# Substitutions in a minibinder against a DUF458 protein

The target is a DUF458 domain-containing protein from Bacillota.

Target sequence: MNFNDVTNEIINFVSKYPNSRYKLAIGSDSQVKVGYTVYISAIIIHRIGKGAKGFVTKKIVPREINNLREKIFIEASMTHKIASMFTLDFFEDVMDIIIPNIKKGADFKYEIHVDIGNNGETRKYIKEVAGYFAGLGFETKIKPEAYAASSYANKYTK

Starting binder sequence: MEELLEIIREIFEKAKELGLKELQRLYYIFLKKLIANGVRIDESDEDEFRYYRRRIREEIREKEEEER

All structures and binding effects here are computed, and none has been tested experimentally.

## Trial 1: A36Q + R50Q

A36Q + R50Q is computed to be favorable and becomes the baseline. Binder Ala36 only packed against target Glu139, whereas the longer, polar Gln36 also hydrogen-bonds to its backbone and reaches target Tyr110. In binder helix 3, Gln50 trades arginine's hydrogen bond to the target Ile99 backbone for packing on that residue. Either substitution could be responsible.

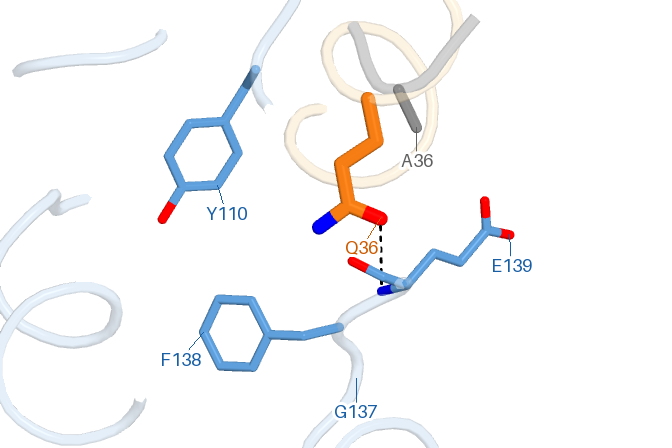
A36Q beside target Tyr110, Phe138 and Glu139, with the old side chain gray, the new one orange and target residues blue. Dashes in these pictures mark polar contacts in a single prediction; the text counts only contacts that most of the models share.

## Trial 2: E43A + R57F

E43A + R57F is a predicted loss, so the baseline stays. Both helix 3 positions keep their packing but give up salt bridges: binder residue 43 with target Lys103, and residue 57 with target Glu92 and Asp96. Lost charge pairing is a plausible cause, though the two effects cannot be separated.

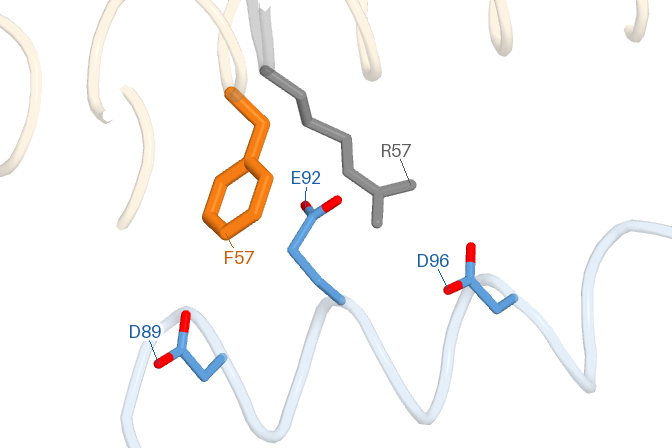
R57F with target Asp89, Glu92 and Asp96.

## Trial 3: F49E

F49E is expected to reduce affinity sharply and is dropped. Binder Phe49, in helix 3, rests on target Met95 and Ile99. With glutamate there, the binder has no reliable placement, probably because a charge is costly against this hydrophobic patch.

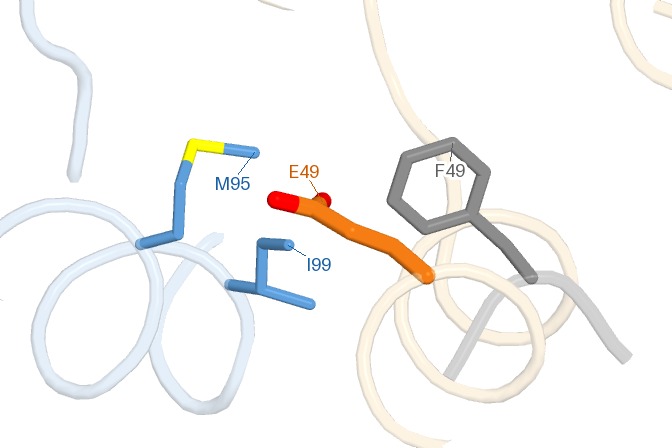
F49E, laid onto the baseline pose, with target Met95 and Ile99.

## Trial 4: Y27K + K32Y

Y27K + K32Y is far inferior by the score and is discarded. In binder helix 2, Tyr27 packed on target Leu88 and Glu92 and hydrogen-bonded to the latter. Binder Lys32 lay against target Phe91 and Phe138, bonding to the Gly137 backbone. The variant's binding arrangement is too uncertain to interpret, and neither substitution can be singled out.

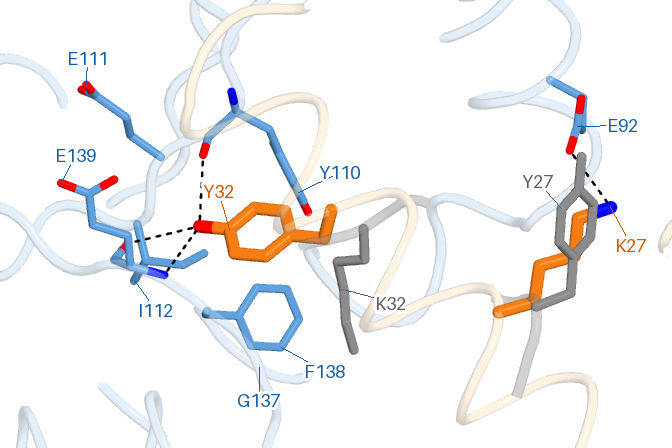
Y27K + K32Y with target Glu92, Tyr110, Gly137 and Phe138.

## Trial 5: K32R

K32R is expected to enhance affinity and is carried forward. Binder Arg32 keeps lysine's contacts, adding packing on target Tyr110 and a hydrogen bond to the Leu136 backbone. Its flat guanidinium group, with several hydrogen-bond donors, seems to suit this mix of aromatic rings and backbone carbonyls.

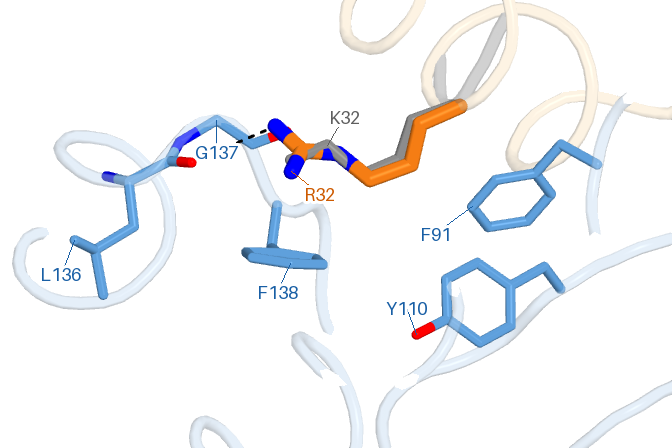
K32R among target Phe91, Tyr110, Leu136, Gly137 and Phe138.

## Trial 6: R32K + V39L

R32K + V39L is computed to be unfavorable and is not kept. Binder Lys32 lacks arginine's contacts with target Phe91, Tyr110 and Gly137. In the binder loop, Leu39 retains valine's packing on target Met95 and Ile98, but binder Leu31 and Leu34 lose some of their own. The cost could come from the reversal, the bulkier leucine or both.

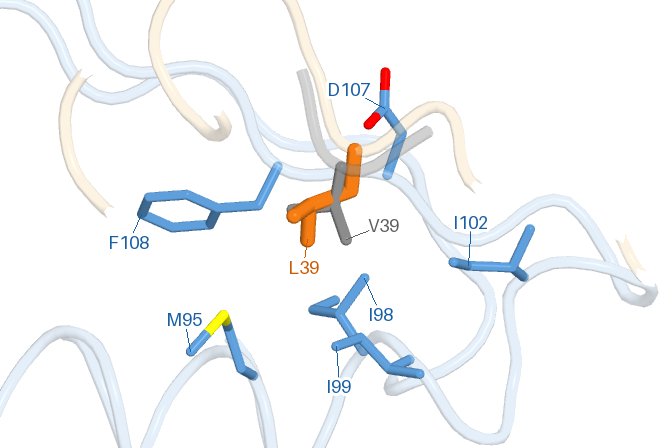
V39L with target Met95, Ile98, Asp107 and Phe108.

## Trial 7: R53M + R57P

R53M + R57P is a large predicted loss, leaving the baseline in place. Both binder arginines formed salt bridges with target Glu92 and Asp96. Met53 offers only packing on target Met95 and Ile99, while Pro57 just grazes Glu92. The acidic patch loses both partners, and proline may also disturb helix 3.

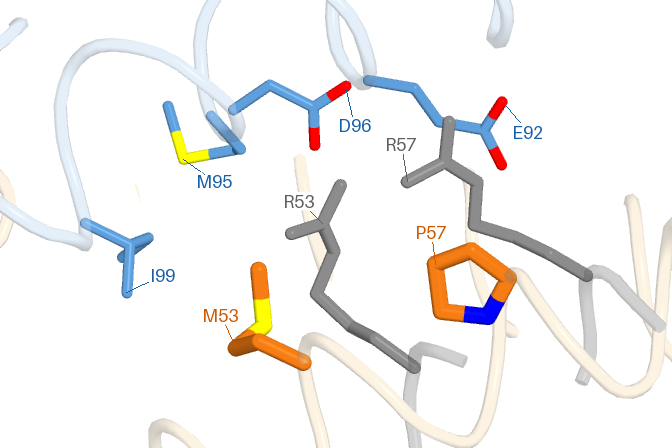
R53M + R57P facing target Glu92, Met95, Asp96 and Ile99.

## Trial 8: Q24R

Q24R is about level by the score and is not adopted. Binder Gln24, in helix 2, scarcely reaches target Leu88. Arginine packs against it and forms a salt bridge with target Asp89, yet these contacts bring no clear benefit.

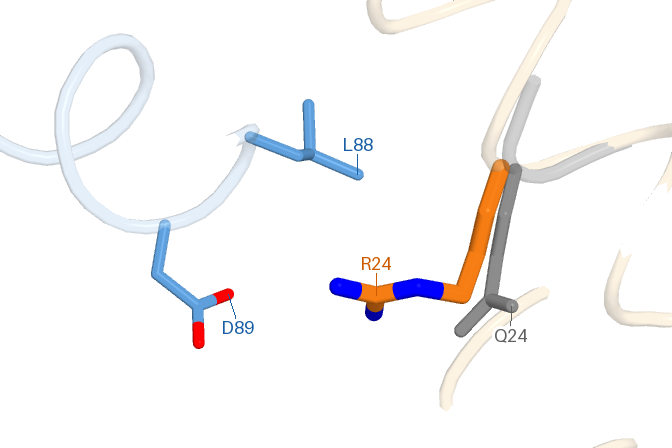
Q24R beside target Leu88 and Asp89.

## Trial 9: N37Y + R57E

N37Y + R57E is expected to hurt badly and is rejected. The binder shifts, and neither new residue holds a stable target contact. Binder Asn37 had only brushed target Lys109 and Glu139, whereas Arg57 paired with target Glu92 and Asp96. Repulsion from those acids is the likelier explanation, although the charge reversal is not tested alone.

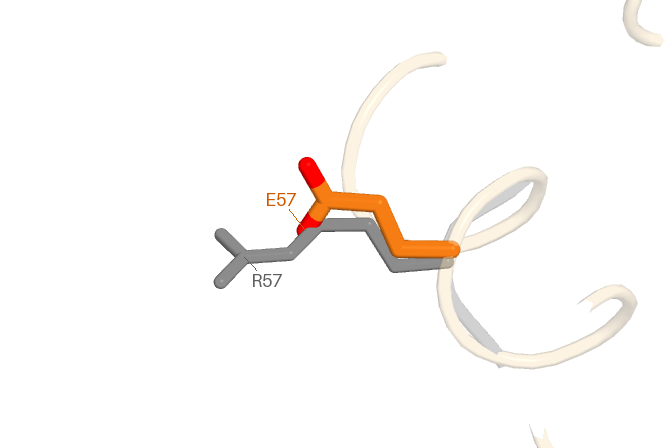
R57E, with the old binder laid onto the new pose and no target residue near enough to draw.

## Trial 10: Q24R + E46I

Q24R + E46I yields a predicted gain and becomes the baseline. Binder Arg24 packs on target Leu88, this time without the salt bridge. In helix 3, Ile46 touches target Ile99 more lightly than glutamate did, while binder Ile41 gains packing on target Ile102. Since Q24R alone was neutral, the gain points to E46I or the combination. Removing a charge beside hydrophobic residues may help, but the contacts do not settle this.

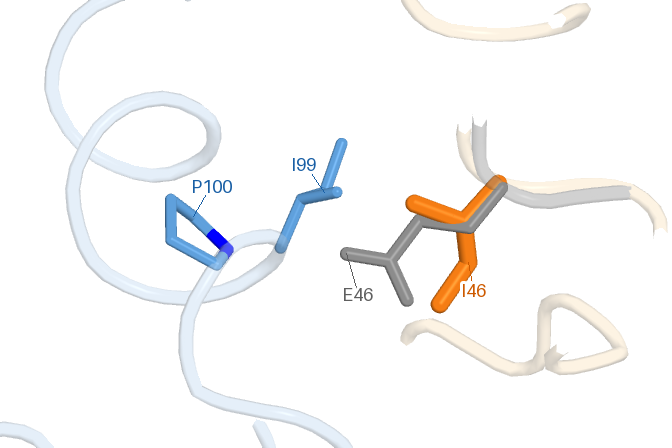
E46I near target Ile99 and Pro100.

## Trial 11: K33Y + I41L

K33Y + I41L is computed to be roughly neutral, so the baseline stands. Binder Lys33 skimmed target Gly137, and tyrosine finds no lasting partner. In the binder loop, Leu41 keeps isoleucine's contact with target Ile102 but loses Ile99. Binder Gln36 also loses contacts, without evident cost.

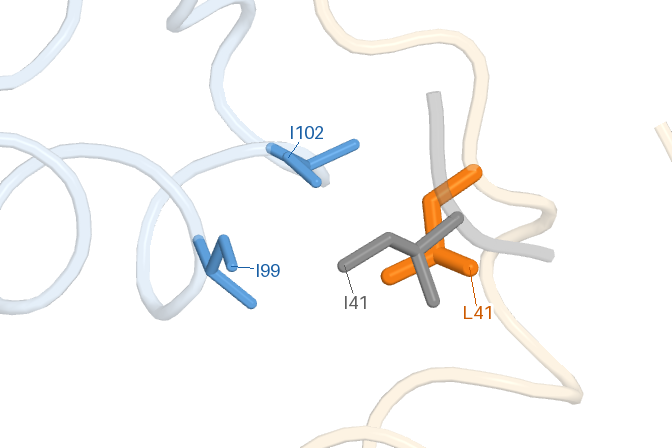
I41L with target Ile99 and Ile102.

## Trial 12: I35A

I35A is superior by the score and is retained. At this helix 2 position, alanine gives up side-chain packing on target Tyr110 but preserves the backbone-to-backbone hydrogen bond with it, along with packing on target Phe91 and Phe108. Binder Leu31 regains contact with Phe91. The smaller side chain may let the helix settle more comfortably against these rings.

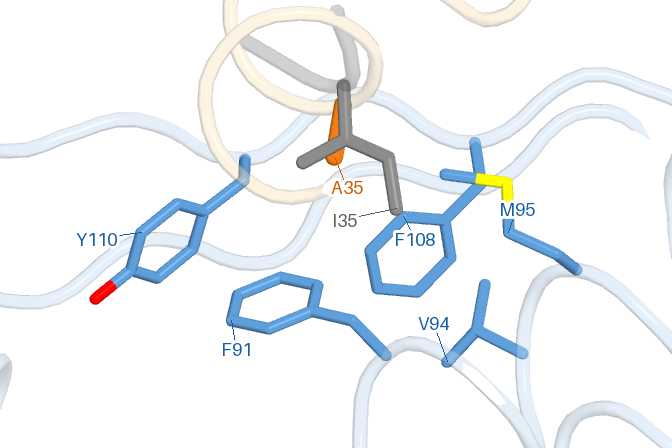
I35A among target Phe91, Met95, Phe108 and Tyr110.

## Trial 13: R32K

R32K makes little predicted difference, and arginine stays. Binder Lys32 now matches its packing on target Phe91, Tyr110 and Phe138 and its hydrogen bond to the Gly137 backbone. Arginine's earlier advantage therefore appears to depend on the surrounding sequence.

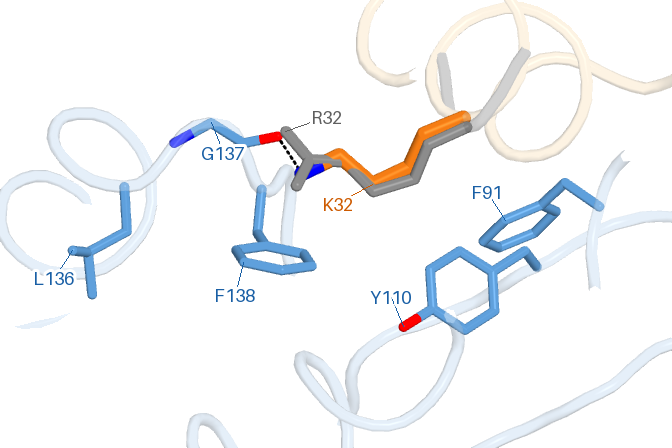
R32K with target Phe91, Tyr110, Gly137 and Phe138.

## Trial 14: V39E + Q50L

V39E + Q50L is computed to be strongly unfavorable and is set aside. Binder Val39 packed on target Met95, Ile98 and Phe108 and shared a backbone hydrogen bond with Phe108. Glutamate loses these, pairing with target Arg21 but sitting near the like charge of Asp107. Binder Arg40 also loses its salt bridge to Asp107. Leu50 packs on target Ile99 as glutamine did, so the disrupted loop is the more probable cause.

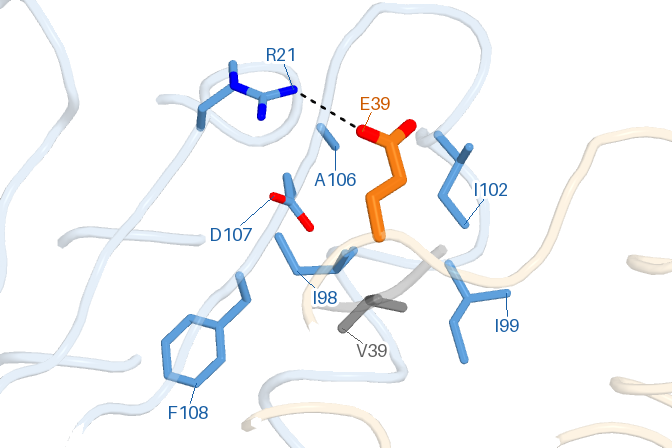
V39E with target Arg21, Ile98, Ile102, Asp107 and Phe108.

## Trial 15: Q36E

Q36E is expected neither to help nor to hurt much, and is not taken up. Binder Glu36 loses glutamine's packing on target Tyr110 and its hydrogen bond to the Glu139 backbone, and places a negative charge near Glu139. The contacts do not explain this tolerance.

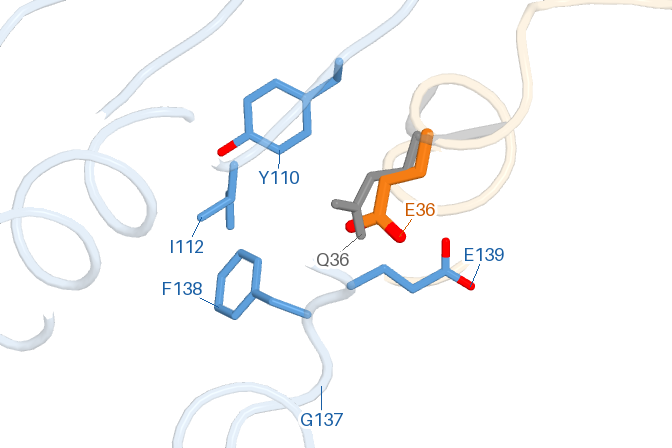
Q36E near target Tyr110, Phe138 and Glu139.

## Trial 16: D45M

D45M leaves predicted affinity essentially unchanged, and the baseline holds. Neither aspartate nor methionine at this binder helix 3 position engages the target consistently, which fits the outcome.

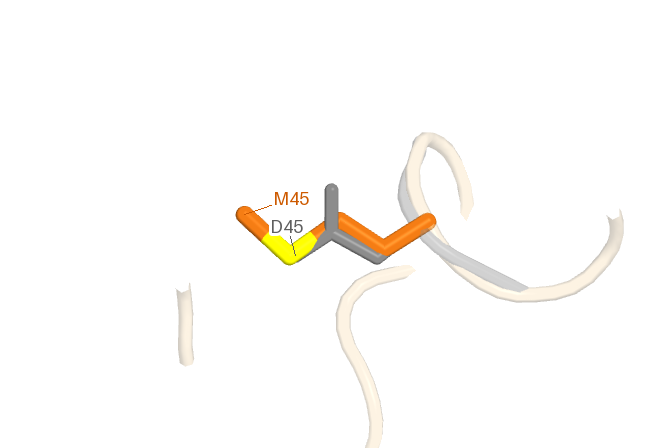
D45M, with no target residue close enough to be drawn.

## The resulting design and what the target wants

The best design is the trial 12 baseline, carrying Q24R + K32R + I35A + A36Q + E46I + R50Q. It is far superior to the start by the score, and its interface is modeled with confidence.

Final binder sequence: MEELLEIIREIFEKAKELGLKELRRLYYIFLRKLAQNGVRIDESDIDEFQYYRRRIREEIREKEEEER

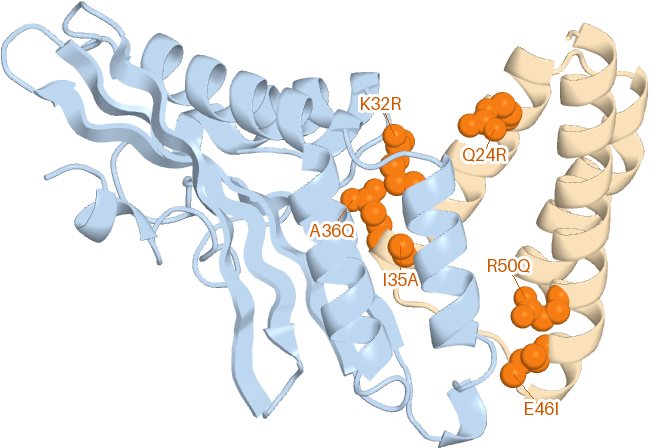
The whole final complex, with the target pale blue, the binder pale orange and side chains that differ from the start as orange spheres.

The predictions favor hydrophobic cover for the target's Leu88, Phe91, Met95, Ile98, Ile99 and Ile102. Binder Tyr27, Tyr28, Leu31 and Leu34 supply it from helix 2, Val39 and Ile41 from the loop, and Ile46 and Phe49 from helix 3. At binder position 35, small alanine is preferred to isoleucine, and the backbones of residues 35 and 39 bond to the target strand at Tyr110 and Phe108.

Beside this surface, the models favor positive side chains at binder positions 53 and 57, facing target Glu92 and Asp96, although these were only changed in paired substitutions. Position 32 suits a long, basic hydrogen-bond donor: arginine or, in the final context, lysine. Positions 24, 36 and 45 tolerate the alternatives tried.

The clearest thing to avoid is glutamate at binder position 49. Paired trials also argue against acids at 39 or 57, proline at 57, and combining Y27K with K32Y. An added salt bridge does not by itself ensure a predicted gain, particularly when it displaces hydrophobic packing.